The binder covers a patch of short strands and an acidic loop on dihydrolipoamide succinyltransferase (E2) from Gammaproteobacteria. It is an antibody Fv, and both its heavy and light chains reach this surface.

The target sequence is: MSSVDILVPDLPESVADATVATWHKKPGDAVVRDEVLVEIETDKVVLEVPASADGILDAVLEDEGTTVTSRQILGRPA

The starting design is: VH: QVQLVQSGAEVKKPGASVKVSCKAFGYTFTKGVIHWVRQAPGQGLEWVGWIWPKRGKTKYAQKFQGRVTMTRDTSISTAYMELSRLRSDDTAVYYCARRSQPPNSGAFDVWGQGTMVTVSS VL: DIQMTQSPSSVSASVGDRVTIACRASQDISNRLNWYQQRPGKAPQLLIYAASNLQSGVPSRFSGSGSGTDFTLTINSLQPEDFATYYCQQGYNSPATFGGGTKLEIK

The predicted pose of the binder on its target:
């Protein structure tokens, strides 16, 4: 339980939701701190979500194409 | 109302291909992912794969890799699943289903009526 | 892949009975467990999402509970229309996986 969940960043008030555009990693993959794990797109911008630490990606809760909202859990490290 | 309407039943011989359609109504087809799930007679539910209509991106269950192709035509809000090199154990009802919108639990909140595909010699 | 184990595989009960169906995940799936009802010859229909939330239009005699690995669907005061097969499904990780089903037969 020392792992940090991978979250949708805070979205601007004008943006109600976003879509998971691209996962660069899959469950079981090694990740390196600051490596971009997933990209989230809105109608305005693409936001990059980096790894906060070295580790292993354990689960992808919201796969590509999924509509998501601010602070929603996208994935879990091992 | 949100609805998924599928093409009619198919009877095929082993070795043939089948293409099932799934037309979406009542929501923006490009916002969401269409999943395909099958059910052999008297059996449980088995996930086949998904397609993201906006980008045409797909993901398939490993057992179907190389035999299944999922496509879509966004101009008519329709998803397709094609299964090739059919075997008798591919006999099943094939469903399309929409993954639920937020709040997400990874549920399938809307299902098509199903398409029976019978593979017999 | 996350394995989902349902029990019992079938149950026979009378109108008015309380029925409980169990579902166990092979790993922690938080509350991302969904329940479906499938009547004979029909598509599955979502009953309960995120372990305990009733889908719109589902009668209040249905309820769900659990988190982590162990989940329960309960039908209070069984009605004739509840004759169906029930499936659990995890929405935690790809690929989505289903339990083997529980066939509910009305005596």
């Amino acid at each position: 339980m020392s792992s940090v969940d991978i979250l949708v960043p805070d979205l601007p008030e004008s943006v109600a939701d976003a879509t998971v555009a691209t996962w660069h990693k899959k469950p079981g993959d090694a990740v390196v701190r600051d490596e971009v794990l997933v990209e989230i797109e809105t109608d305005k911008v693409v936001l990059e979500v980096p790894a906060s630490a070295d580790g292993i990606l354990d689960a992808v809760l919201e796969d590509e194409g999924t509509t998501v909202t601010s602070r929603q859990i996208l994935g879990r490290p091992a | 109302q949100v609805q998924l309407v599928q093409s009619g039943a198919e009877v095929k011989k082993p070795g043939a291909s089948v293409k099932v359609s799934c037309k979406a109504f009542g929501y923006t087809f490009t916002k969401g992912v269409i999943h395909w799930v099958r059910q052999a007679p008297g059996q449980g539910l088995e996930w086949v794969g998904w397609i993201w209509p906006k980008r045409g991106k797909t993901k398939y269950a490993q057992k179907f890799q190389g035999r299944v192709t999922m496509t879509r035509d966004t101009s008519i809000s329709t998803a397709y699943m094609e299964l090739s090199r059919l075997r008798s154990d591919d006999t099943a009802v094939y469903y399309c289903a929409r993954r639920s919108q937020p709040p997400n639990s990874g549920a399938f909140d809307v299902w098509g009526q199903g398409t029976m595909v019978t593979v017999s010699s | 892949d996350i394995q989902m184990t349902q029990s019992p595989s079938s149950v026979s009960a009378s109108v008015g009975d309380r029925v409980t169906i169990a579902c166990r995940a092979s790993q922690d799936i938080s509350n991302r467990l969904n329940w479906y009802q499938q009547r004979p010859g029909k598509a599955p229909q979502l009953l309960i999402y995120a372990a305990s939330n009733l889908q719109s239009g589902v009668p209040s005699r249905f309820s769900g509970s659990g988190s982590g690995t162990d989940f329960t669907l309960t039908i209070n005061s069984l009605q004739p229309e509840d004759f169906a097969t029930y499936y659990c499904q995890q929405g935690y990780n790809s690929p989505a996986t289903f339990g083997g089903g529980t066939k509910l037969e009305i005596k």

Numbering is sequential along each chain and follows no antibody scheme. Structures and effects on binding alike are computed predictions, with nothing measured.

## Trial 1: heavy 50

The first mutation is arginine in place of heavy Trp50, which rests against target Asp63. With this change, the complex is predicted to form more readily, and the arginine is carried forward.

It forms salt bridges with target Asp63 and Glu64, so a positive charge probably suits this spot better than an aromatic ring. Heavy Lys57 also gains hydrogen bonds to target Ala21 and Thr22, while heavy Pro102 loses its packing.

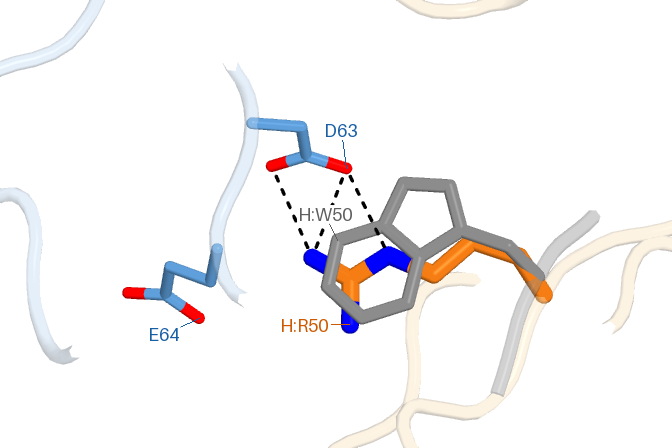
Arginine in place of heavy Trp50 beside target Asp63 and Glu64, with the old side chain gray, the new one orange and the target residues blue. Here and below, any dashes link polar atoms that lie close in one sampled model; some don't hold up in repeat predictions, and the text doesn't count them.

## Trial 2: heavy 33 and 50, light 32

Next come isoleucine in place of heavy Val33, asparagine in place of heavy Arg50 and glutamate in place of light Arg32. The valine touches target Gly65, and the heavy arginine holds the acidic pair. The light arginine lies against target Leu61, hydrogen-bonds to its backbone and pairs with target Glu62.

This binder is predicted to fall far short of the best design so far. It cannot be placed reliably on the target, plausibly because it loses two positive charges and brings a negative one to an acidic loop.

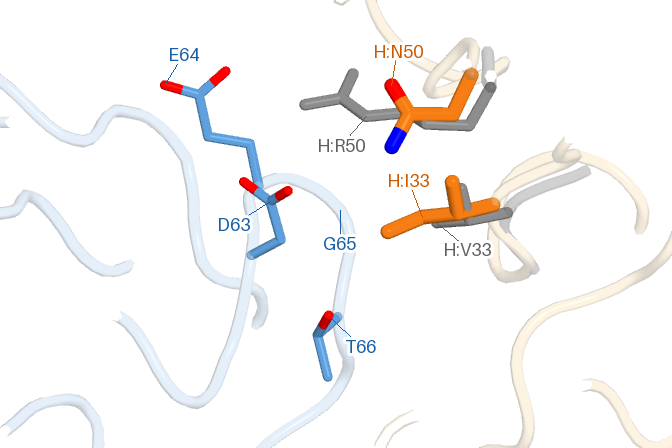
Isoleucine in place of heavy Val33 and asparagine in place of heavy Arg50, with target Asp63 through Thr66.

## Trial 3: heavy 52

Serine goes in place of heavy Trp52, whose ring covers target Thr19, Ala21, Glu64 and Gly65. Grafting it onto the best design so far loosens the predicted grip.

The serine hydrogen-bonds to the backbone of target Glu64, but a small polar group apparently cannot make up for the broad face of the indole.

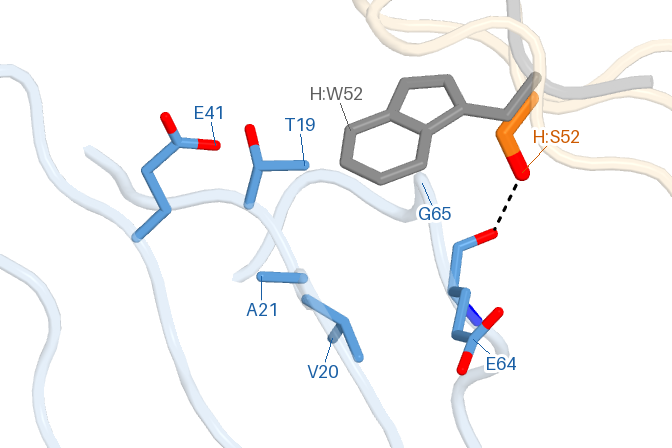
Serine in place of heavy Trp52, with target Thr19, Ala21, Glu64 and Gly65.

## Trial 4: heavy 55, light 32

This trial puts lysine in place of heavy Arg55, a partner of target Glu41, and leucine in place of light Arg32, which holds target Leu61 and Glu62. With both, the complex is expected to form less readily.

The lysine keeps its salt bridge, though neighbouring heavy Lys54 loses its own to the same glutamate. The leucine only grazes target Leu61 and offers neither charge nor a side-chain hydrogen bond. Either loss could contribute.

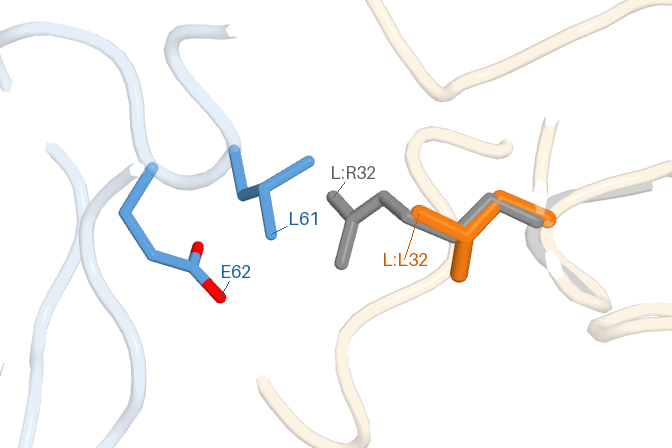
Leucine in place of light Arg32, with target Leu61 and Glu62.

## Trial 5: heavy 50, 101 and 104

Here we have tryptophan in place of heavy Arg50, asparagine in place of heavy Gln101 and glycine in place of heavy Asn104. On the target, the old residues respectively pair with Asp63 and Glu64, hydrogen-bond to the Thr67 backbone, and brush Glu62 and Gln72. The variant underperforms the best design so far in predicted binding.

All three replacements make only glancing contact, and heavy Lys57 loses its hydrogen bonds. Undoing the first trial's gain is a likely cause, though the mutations are not separated here.

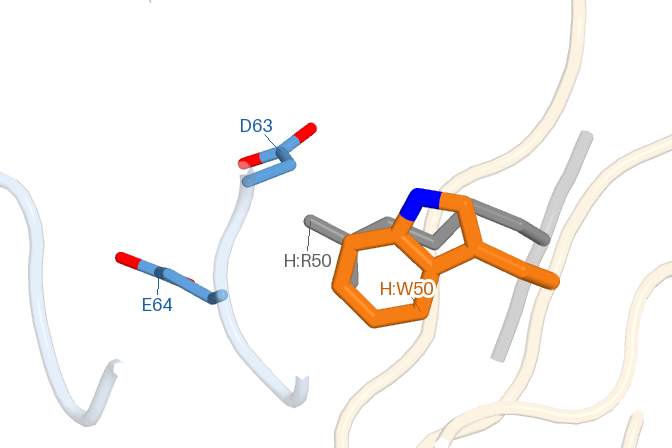
Tryptophan in place of heavy Arg50, with target Asp63 and Glu64.

## Trial 6: heavy 33 and 55, light 32

The mutations are glutamine in place of heavy Val33, lysine in place of heavy Arg55 and serine in place of light Arg32. The valine meets target Gly65, the heavy arginine target Glu41, and the light arginine target Leu61 and Glu62. Adding this set weakens the modelled hold.

The glutamine gains hydrogen bonds to target Asp63 and the Glu64 backbone, and the lysine keeps its salt bridge. However, the serine makes no lasting contact and heavy Arg50 lets go of target Glu64, losses that seem to outweigh the gains.

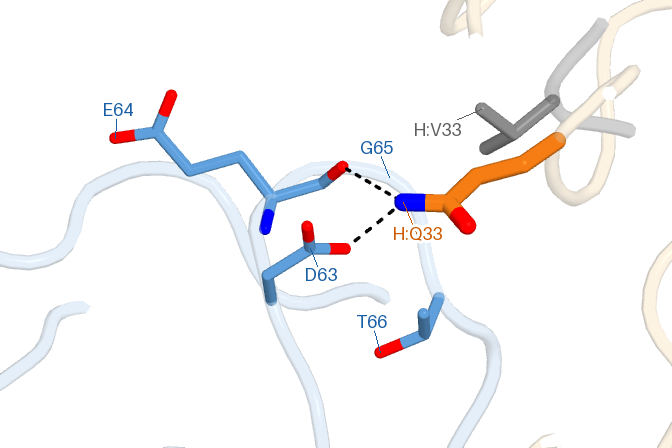
Glutamine in place of heavy Val33, with target Asp63 through Thr66.

## Trial 7: heavy 52 and 59

Serine in place of heavy Trp52 now comes with tyrosine in place of heavy Lys59. The tryptophan covers the patch around target Ala21 and Gly65, and the lysine pairs with target Asp63. After both changes, the complex is predicted to form far less readily.

No dependable binding arrangement emerges. Since the serine alone is already costly, removing a salt bridge may compound the lost packing.

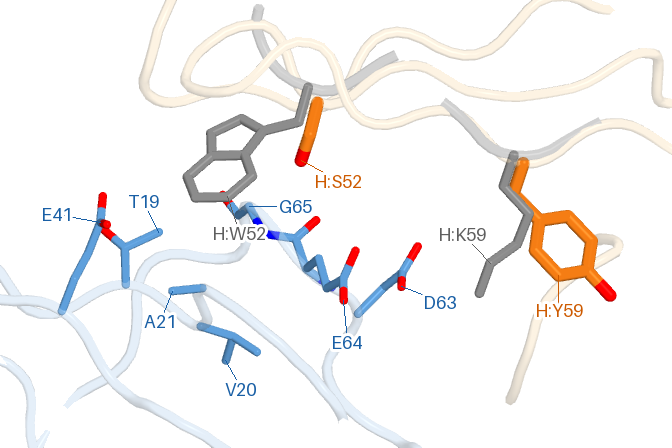
Serine in place of heavy Trp52 and tyrosine in place of heavy Lys59, laid onto the earlier design's pose, with target Thr19, Ala21 and Asp63 through Gly65.

## Trial 8: heavy 106, light 30

Asparagine goes in place of heavy Gly106, which has no stable contact, and leucine in place of light Ser30, which just reaches target Arg76. This binder is predicted to outperform the best design so far, and both mutations are kept.

The asparagine hydrogen-bonds to the backbone of target Leu61, and the leucine settles against target Arg76. Each adds a contact where there was little to lose, so either or both may be responsible.

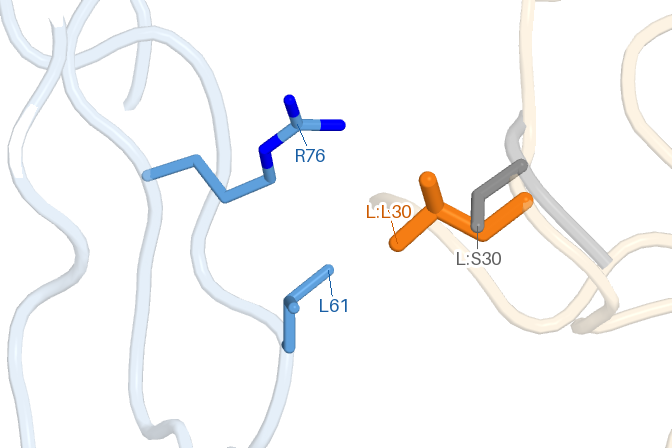
Leucine in place of light Ser30, with target Leu61 and Arg76.

## Trial 9: light 32 and 93

This trial has lysine in place of light Arg32, the partner of target Leu61 and Glu62, and alanine in place of light Asn93. That asparagine touches target Pro27 and Ala59 and hydrogen-bonds to the backbone of target Asp58 and Val60. Grafting in the pair greatly loosens the predicted grip.

Both new side chains merely skim the target. The contacts gained in trial 8 disappear, as does the salt bridge from heavy Lys59. Keeping a positive charge is apparently not enough to preserve this network.

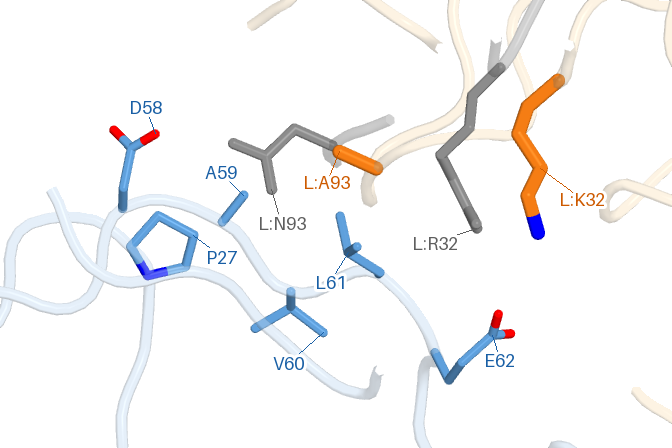
Alanine in place of light Asn93 and lysine in place of light Arg32, with target Pro27 and Asp58 through Glu62.

## Trial 10: heavy 101

Asparagine goes in place of heavy Gln101, which by now only brushes target Gly65, Thr66 and Thr67. The complex is expected to form about as readily, and the best design so far keeps its glutamine.

The shorter amide still grazes target Thr67, and probably has little interaction to forfeit.

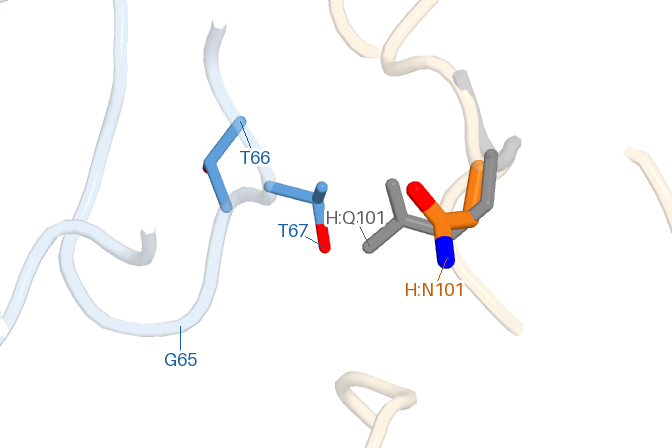
Asparagine in place of heavy Gln101, with target Gly65, Thr66 and Thr67.

## Trial 11: light 32 and 93

Now alanine stands in place of light Arg32 and tyrosine in place of light Asn93. Between them, the old residues hold the target from Asp58 to Glu62. In predicted binding, this variant trails the best design so far by a wide margin.

The tyrosine lies against target Ala59 and Leu61 and hydrogen-bonds to target Arg76, but the alanine has no steady partner, and light Leu30 and Tyr92 lose contacts. The new packing seems a poor exchange for the salt bridge and backbone hydrogen bonds.

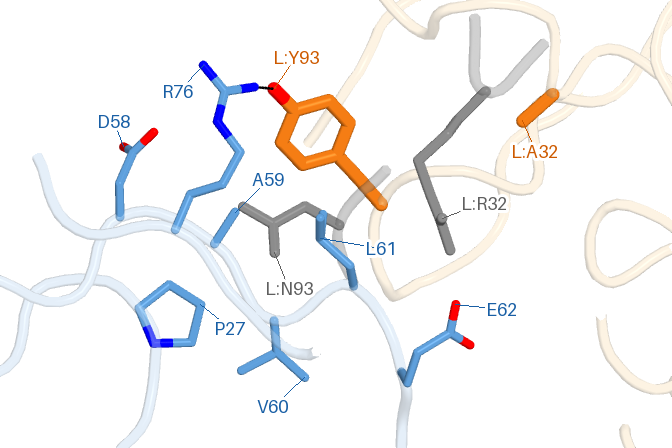
Tyrosine in place of light Asn93 and alanine in place of light Arg32, with target Asp58 through Glu62 and Arg76.

## Trial 12: heavy 50

Glutamate goes in place of heavy Arg50, which bridges target Asp63 and Glu64. Introducing it weakens the computed grip.

Both salt bridges are gone, and the new carboxylate sits close to target Asp63, where it is likely repelled. Arginine's advantage over both tryptophan and glutamate points to a preference for positive charge.

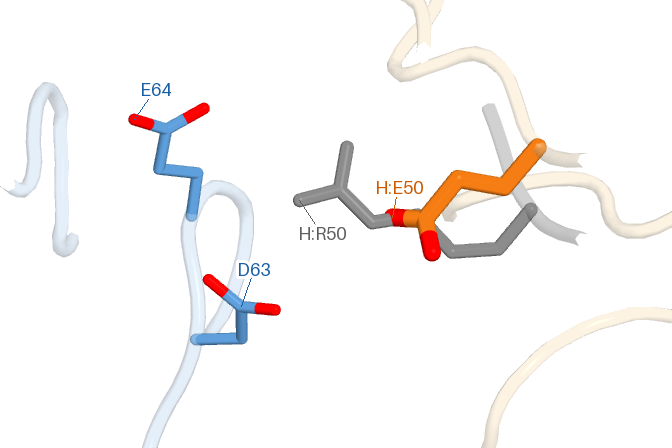
Glutamate in place of heavy Arg50, with target Asp63 and Glu64.

## Trial 13: heavy 52, light 32

Tyrosine in place of heavy Trp52 accompanies lysine in place of light Arg32. The tryptophan spans target Thr19, Ala21, Glu64 and Gly65, and the arginine engages target Leu61 and Glu62. With these mutations, the complex is predicted to form much less readily.

The tyrosine hydrogen-bonds to target Glu41 but no longer covers target Thr19 and Ala21. The lysine keeps the salt bridge but loses target Leu61, and heavy Lys57 gives up its own salt bridge. Both swaps preserve chemical class, which suggests that exact shape matters at one or both sites.

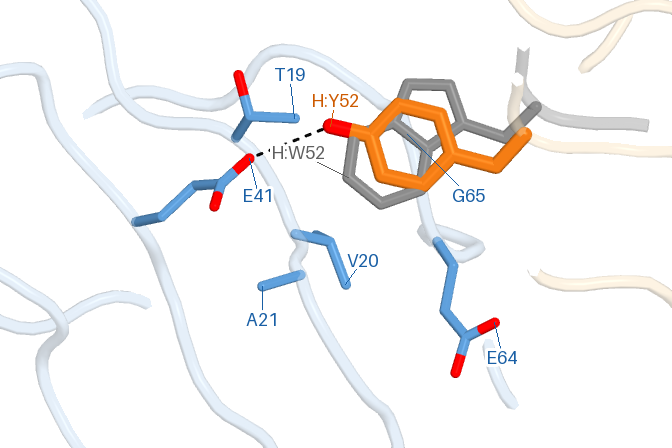
Tyrosine in place of heavy Trp52, with target Thr19, Ala21, Glu41, Glu64 and Gly65.

## Trial 14: heavy 31, light 32

Leucine goes in place of heavy Lys31, which grazes target Gly65, and alanine in place of light Arg32, which holds target Leu61 and Glu62. This binder is expected to underperform the best design so far.

Neither replacement keeps a stable contact. The arginine has more to lose and is the likelier cause, although the pairing leaves that unproven.

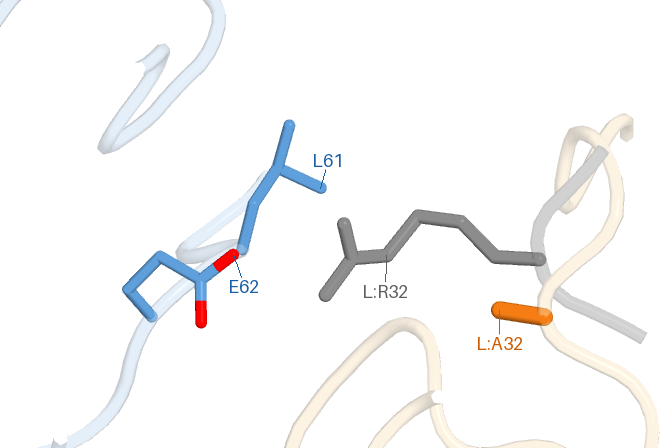
Alanine in place of light Arg32, with target Leu61 and Glu62.

## Trial 15: heavy 32, 99 and 104

The mutations are histidine in place of heavy Gly32, histidine in place of heavy Arg99 and glycine in place of heavy Asn104. Only the arginine has a steady contact, a hydrogen bond to target Thr66. Grafting them onto the best design so far improves its predicted grip, and all three are kept.

Heavy His99 rests against target Thr66, heavy Gly104 brushes target Glu62 and Gln72, and heavy His32 has no regular partner. The light chain loses its hydrogen bonds to target Asp58. These contacts do not explain the gain.

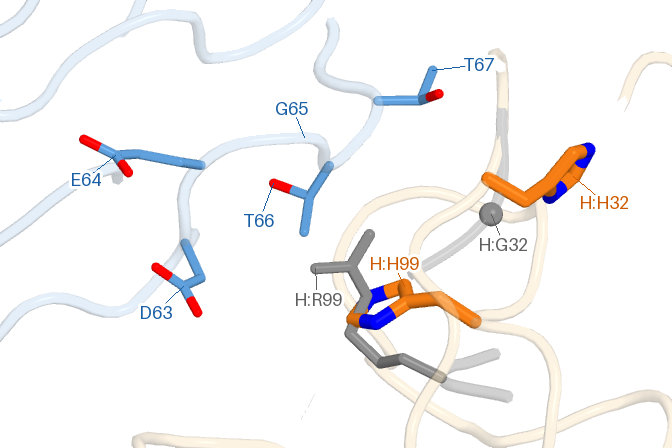
Histidines in place of heavy Arg99 and heavy Gly32, with target Asp63 through Thr67.

## What this target wants

The overall best is the design from trial 15, predicted to bind far better than the start. It carries heavy His32, Arg50, His99, Gly104 and Asn106, together with light Leu30.

Its sequence is: VH: QVQLVQSGAEVKKPGASVKVSCKAFGYTFTKHVIHWVRQAPGQGLEWVGRIWPKRGKTKYAQKFQGRVTMTRDTSISTAYMELSRLRSDDTAVYYCARHSQPPGSNAFDVWGQGTMVTVSS VL: DIQMTQSPSSVSASVGDRVTIACRASQDILNRLNWYQQRPGKAPQLLIYAASNLQSGVPSRFSGSGSGTDFTLTINSLQPEDFATYYCQQGYNSPATFGGGTKLEIK

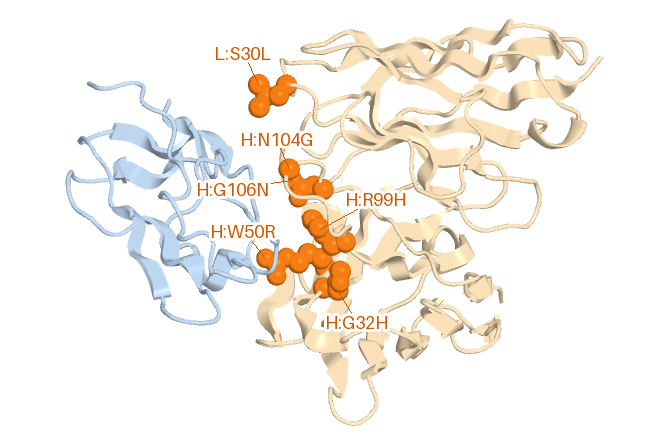
The whole final complex, with the target pale blue, the binder pale orange and the side chains that differ from the start as orange spheres.

The predictions favor positive side chains facing the target's acids. The clearest case is arginine at heavy 50, against target Asp63 and Glu64. Heavy Lys57 and Lys59 share that pair, heavy Lys54 and Arg55 meet target Glu41, and in the final design heavy Lys31 reaches target Asp17.

They also favor a broad tryptophan ring at heavy 52, over target Thr19, Ala21, Glu64 and Gly65, and arginine at light 32, which combines charge, packing and a backbone hydrogen bond at target Leu61 and Glu62. Every variant lacking that arginine fares worse, although each carries other mutations too. Asparagines at light 93 and heavy 106 appear to suit the target's exposed backbone, again on evidence from combined mutations.

The predictions argue against placing acids opposite the acidic loop, shrinking the tryptophan, or assuming that lysine can stand in for arginine. Positions with little contact look like safer places to explore.